# Tuning a minibinder against a Latilactobacillus protein

The target is a pyridoxamine 5'-phosphate oxidase family protein from Latilactobacillus curvatus, possibly just one domain of it. The site spans its N-terminal helix and neighboring loops and helices, where a 63-residue minibinder rests two helices.

Target sequence: TRLANTVSGYADKFVQKFGLNLQSTTKPQFTSIDEVIAYIDKQNANPHIHQNDLRKFQKFVNQTNEMMLSTSDENGQPSSRQMRFIVLDDAPNIWYFGTAPDTPKIEELDRGLAAIHTMPTSEGMTIASSRLRVYRAQYKLDELADYYNAQVPGFMDSLSAEDREREIIYAIELKSARLDSWTQHEEVTFIND

Starting binder: GLTEEQLERGEAIIERFFIKLEKLVKKISFEARDSVAKFGINEAFKFVQKYEAGEDPELELIN

All structures and binding outcomes here are computed estimates, not measurements. Each round makes replacements in the binder, starting from the running best.

## Round 1: glutamate 60 to proline

Q: Glu60, in the binder's tail, has no stable target contact. Is predicted binding worse or better with proline?

A: Better. Pro60 packs against target Ile33, and binder Ile28 gains contact with target Tyr39. A rigid, nonpolar ring plausibly suits this greasy spot. Pro60 joins the running best.

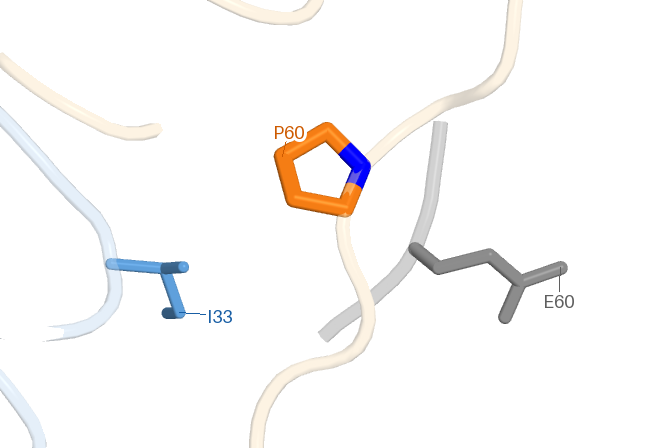
Glutamate 60 to proline beside target Ile33, with the old side chain gray, the new one orange and target residues blue. These views use one predicted model apiece and draw its polar contacts as dashes; only those that persist from model to model count as bonds in the text.

## Round 2: leucine 2 to phenylalanine, alanine 32 to leucine

Q: Leu2 grazes target Leu3, while Ala32 sits against target Phe30 and Tyr39. Does this pair strengthen, weaken or preserve binding?

A: Weakens, by this estimate. Phe2 finds no lasting partner, and Leu32 trades target Phe30 for Gln43. Crowding is possible, but neither replacement is tested alone.

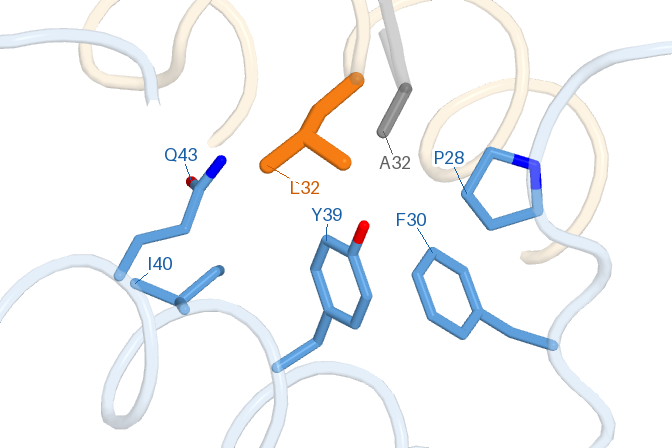
Alanine 32 to leucine, with target Phe30, Tyr39 and Gln43.

## Round 3: valine 25 to tryptophan, phenylalanine 30 to glutamate

Q: Val25 touches target Phe14 and Phe18; binder Phe30 touches target Arg133, Tyr135 and Glu173. True or false: these replacements would favor binding.

A: False; they are predicted to disfavor it. Trp25 reaches no new partners despite its bulk, and Glu30 loses the old contacts. Either could be responsible.

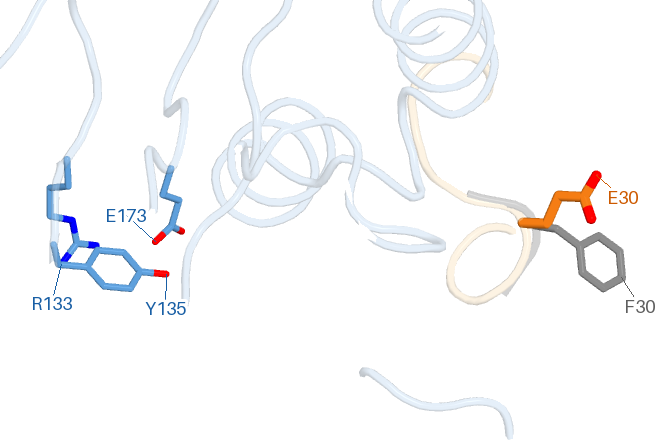
Phenylalanine 30 to glutamate, with target Arg133, Tyr135 and Glu173.

## Round 4: phenylalanine 30 to tyrosine

Q: Binder Phe30 again starts against target Arg133, Tyr135 and Glu173. Tyrosine: keep or toss?

A: Either; predicted binding is about the same. Tyr30 settles on no partner, suggesting that those contacts contribute little. Phenylalanine stays.

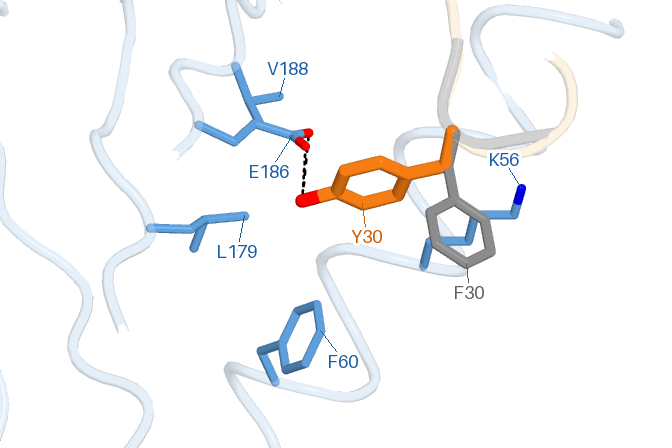
Phenylalanine 30 to tyrosine, with target Lys56, Phe60 and Glu186.

## Round 5: glutamate 31 to aspartate

Q: Glu31 lies near a like charge, target Asp193. Is predicted binding worse or better with aspartate?

A: Neither; essentially unchanged. Asp31 only brushes target Lys27, Pro28, Tyr39 and Phe190, perhaps too lightly to matter. Glutamate stays.

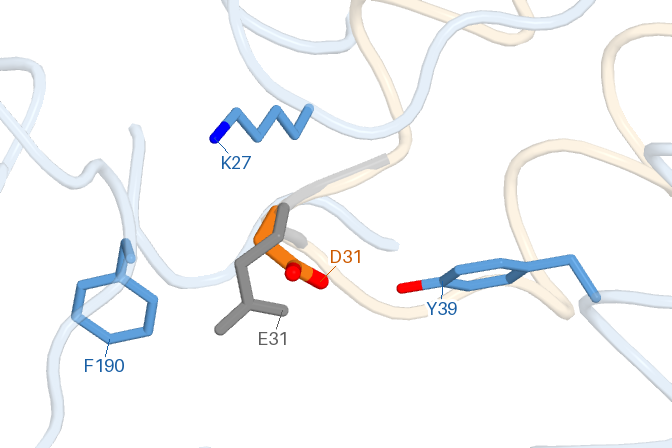
Glutamate 31 to aspartate, with target Lys27, Tyr39 and Phe190.

## Round 6: phenylalanine 18 to tyrosine, isoleucine 28 to leucine

Q: Binder Phe18 rests on target Val7 and Tyr10, and Ile28 on target Phe30, Tyr39 and Ile40. What is your estimate: stronger, weaker or preserved binding?

A: Weaker, by this estimate. Tyr18 shifts to target Tyr10, Ala11 and Phe14, while Leu28 retains only Ile40. Binder Ser29 loses hydrogen bonds to target Tyr39 and Gln43. This round cannot separate the two replacements.

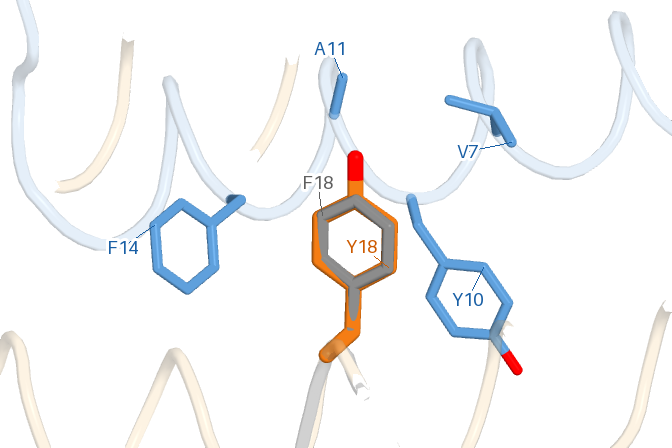
Phenylalanine 18 to tyrosine, with target Val7, Tyr10, Ala11 and Phe14.

## Round 7: isoleucine 28 to leucine

Q: Ile28, in the loop between the binder's helices, contacts target Phe30, Tyr39 and Ile40. True or false: leucine alone would favor binding.

A: False; predicted binding worsens. Leu28 touches target Ile40 and Gln43 but leaves both aromatic rings, and binder Ser29 again loses its bond to Tyr39. Isoleucine's branching near the backbone probably positions this loop. That could explain round 6 without implicating Tyr18.

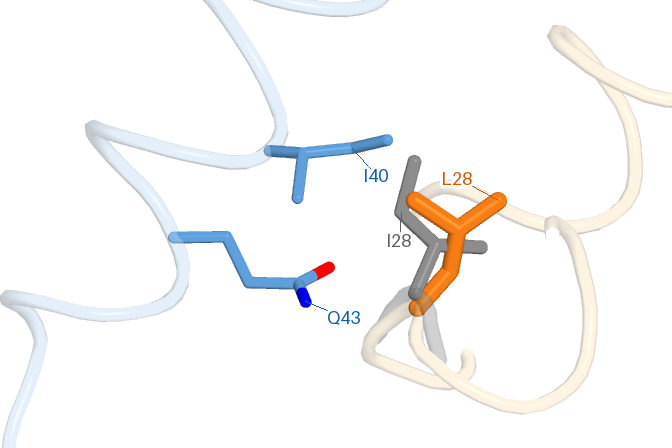
Isoleucine 28 to leucine, with target Ile40 and Gln43.

## Round 8: lysine 26 to arginine

Q: Lys26 touches target Phe18 and Asp90, bonds to the Asp89 backbone and sits near positive Lys17. Arginine: keep or toss?

A: Either; the prediction hardly moves. Arg26 still meets Phe18 and Lys17 but drops the aspartate contacts, which seem dispensable. Lysine stays.

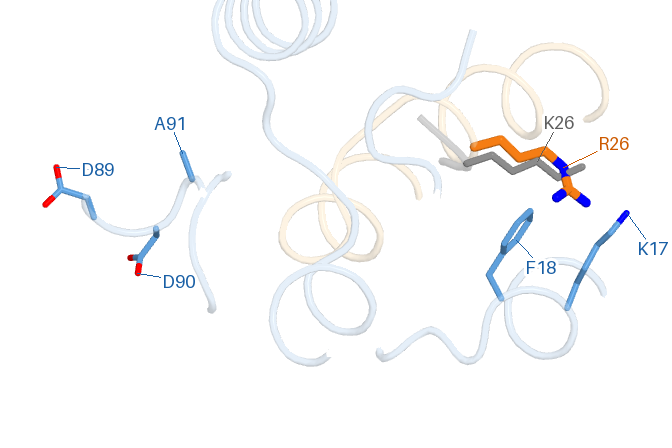
Lysine 26 to arginine, with target Lys17, Phe18, Asp89 and Asp90.

## Round 9: serine 35 to asparagine

Q: Ser35, on the second helix, hydrogen-bonds to the target's Pro28 backbone and touches its Phe30. Is predicted binding worse or better with asparagine?

A: Worse. Asn35 merely leans on Pro28, losing both the bond and the Phe30 contact. The space likely suits a short hydroxyl better than a longer amide.

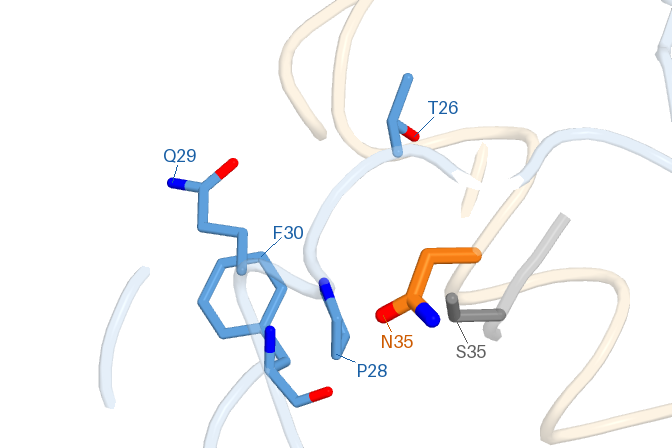
Serine 35 to asparagine, with target Pro28, Gln29 and Phe30.

## Round 10: aspartate 34 to leucine

Q: Asp34 touches target Leu20 and Asn21 and bonds to the Asn21 backbone. Does leucine strengthen, weaken or preserve binding?

A: Weakens, by this estimate. Leu34 packs against target Leu20 and Leu22, but its side chain cannot hydrogen-bond. Binder Ser29 also loses bonds. Greasy contact apparently cannot replace the polar anchor.

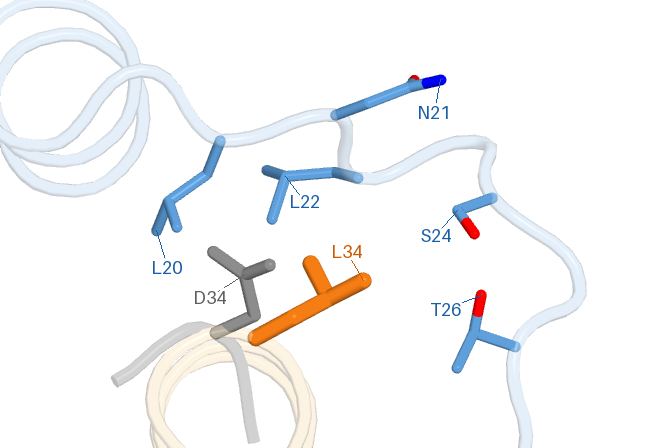
Aspartate 34 to leucine, with target Leu20, Asn21 and Leu22.

## Round 11: phenylalanine 30 to proline, alanine 32 to phenylalanine

Q: Binder Phe30 meets target Arg133, Tyr135 and Glu173; Ala32 meets target Phe30 and Tyr39. True or false: this pair would favor binding.

A: False; the prediction is worse. Pro30 holds no contact, and Phe32 lies against target Pro28 and Tyr39. As in round 2, enlarging position 32 coincides with losing target Phe30 there, though proline could also be responsible.

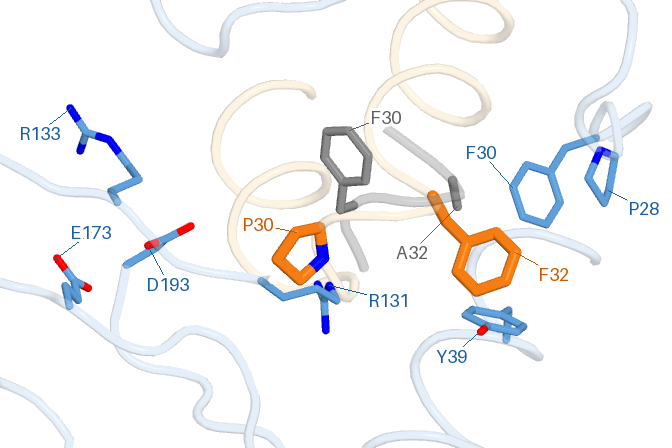
Alanine 32 to phenylalanine and phenylalanine 30 to proline, with target Pro28, Phe30, Tyr39 and Arg133.

## Round 12: glutamate 22 to proline

Q: Glu22 touches target Phe14 and Phe18 and forms a salt bridge with Lys17. Proline: keep or toss?

A: Toss; predicted binding worsens. Pro22 retains only Phe14, and binder Glu4 and Leu7 lose their hold on target Arg2. Besides removing a charge, proline probably distorts the first helix.

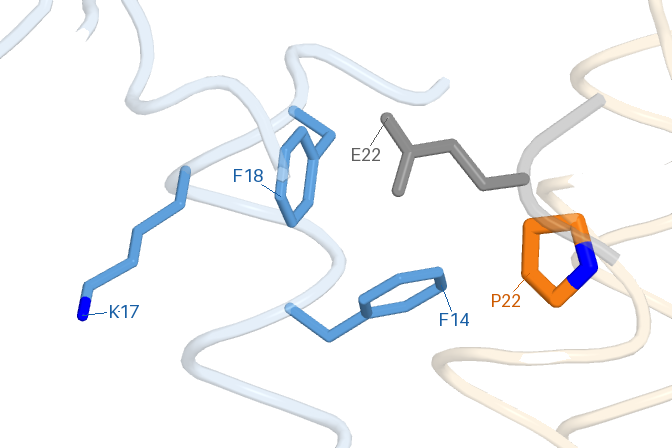
Glutamate 22 to proline, with target Phe14, Lys17 and Phe18.

## Round 13: phenylalanine 30 to tyrosine, glycine 40 to leucine

Q: Binder Phe30 contacts target Arg133, Tyr135 and Glu173, while Gly40 has no regular partner. Is predicted binding worse or better with both replaced?

A: Better. Tyr30 packs on target Lys56, and its backbone bonds to Asp53. Leu40 only skims target Ile33, while binder Ser35 and Lys38 gain contact with target Gln29.

Tyrosine alone was neutral, so the gain seems to need Leu40, by itself or in combination. Leucine may steady the second helix better than flexible glycine. Both join the running best.

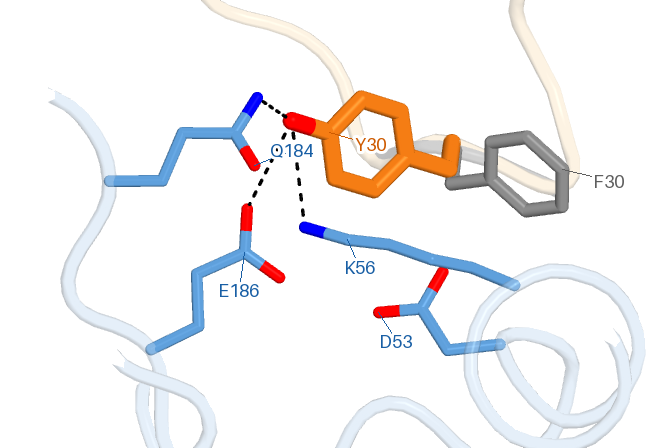
Phenylalanine 30 to tyrosine, with target Asp53 and Lys56.

## Round 14: leucine 24 to lysine, valine 48 to tryptophan

Q: Leu24 rests on target Ile40, and Val48 on target Leu3 and Ala4. Would you estimate that this pair strengthens, weakens or preserves binding?

A: Weakens, by this estimate. Both retain their partners; Lys24 adds a backbone bond to target Asn44, and Trp48 bonds to target Thr1. However, binder Ile14 and Phe18 lose target Leu3 and Val7, respectively. The contacts don't clearly explain the decline.

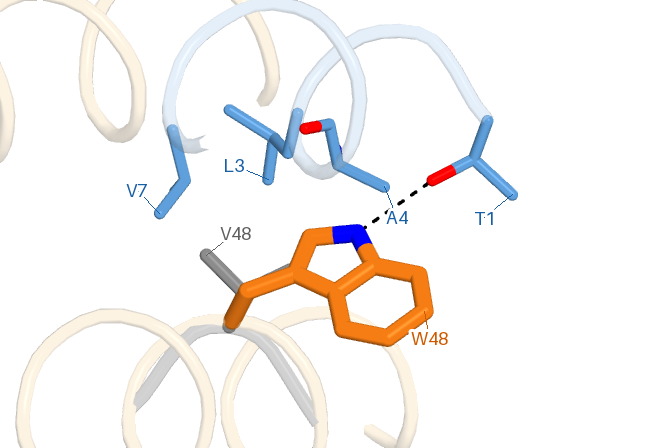
Valine 48 to tryptophan, with target Thr1, Leu3, Ala4 and Val7.

## Round 15: lysine 38 to aspartate, phenylalanine 45 to threonine

Q: Lys38 touches target Leu22 and bonds to Gln29 and the Ser24 backbone. Phe45 covers target Ala4, Val7 and Ser8. True or false: these replacements would favor binding.

A: False; they are expected to disfavor it. Asp38 trades its hydrogen bonds for a salt bridge with target Lys27, and little Thr45 scarcely reaches Val7. Lost bonds, lost packing or both could explain it.

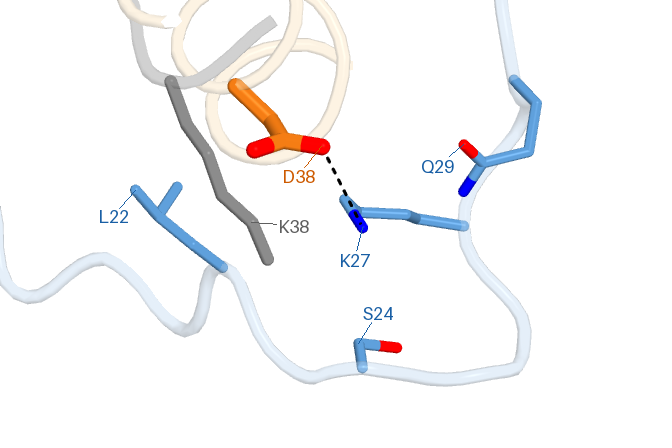
Lysine 38 to aspartate, with target Leu22, Ser24, Lys27 and Gln29.

## Round 16: aspartate 34 to alanine

Q: Asp34 now bonds to the target's Asn21 backbone, touches Ser24 and forms a salt bridge with Arg55. Alanine: keep or toss?

A: Toss; predicted binding worsens. Ala34 only grazes target Leu20, Asn21 and Leu22. With both large and small nonpolar replacements faring worse, aspartate's polar contacts look important.

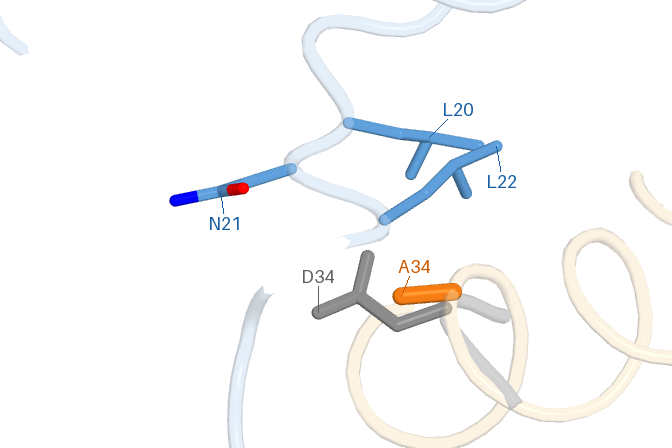
Aspartate 34 to alanine, with target Leu20, Asn21 and Leu22.

## The final design

The overall best comes from round 13 and carries Tyr30, Leu40 and Pro60. Its predicted binding is far better than the starting binder's, and its interface is modelled with confidence.

Final binder: GLTEEQLERGEAIIERFFIKLEKLVKKISYEARDSVAKFLINEAFKFVQKYEAGEDPELPLIN

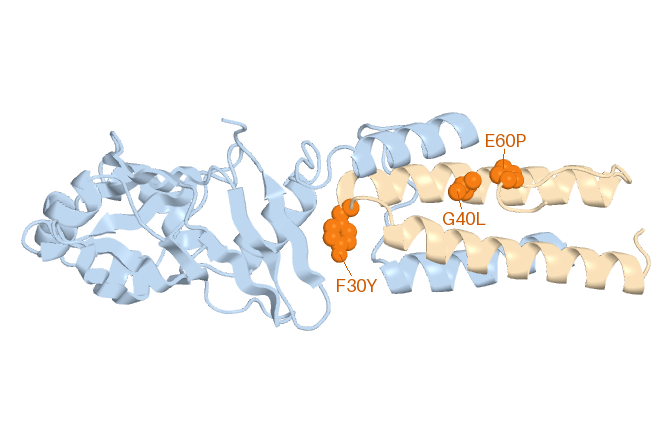
The final complex, with the target pale blue, the binder pale orange and side chains that differ from the start as orange spheres.

## What this target wants

The predictions favor hydrophobic cover along the target's first helix, supplied by binder Leu7, Ile14, Phe18, Val25, Ile41, Phe45 and Val48. Binder glutamates 4, 11 and 22 pair with target Arg2 and Lys17. Most of this support comes from the modelled structure rather than single replacements.

The clearest preferences are near the binder's turn: isoleucine at 28 against target Tyr39 and Ile40, aspartate at 34 for the target's Asn21 backbone, and a small serine at 35 for its Pro28 backbone. Binder Ser29 and Lys38 add hydrogen bonds. Proline at 60 is favored, as is Leu40 together with Tyr30, while positions 26 and 31 tolerate conservative replacements.

The predictions argue against proline at 22, leucine at 28, nonpolar residues at 34 and asparagine at 35. Bulk at 32 and a small residue at 45 also look risky, though both were tried only in pairs.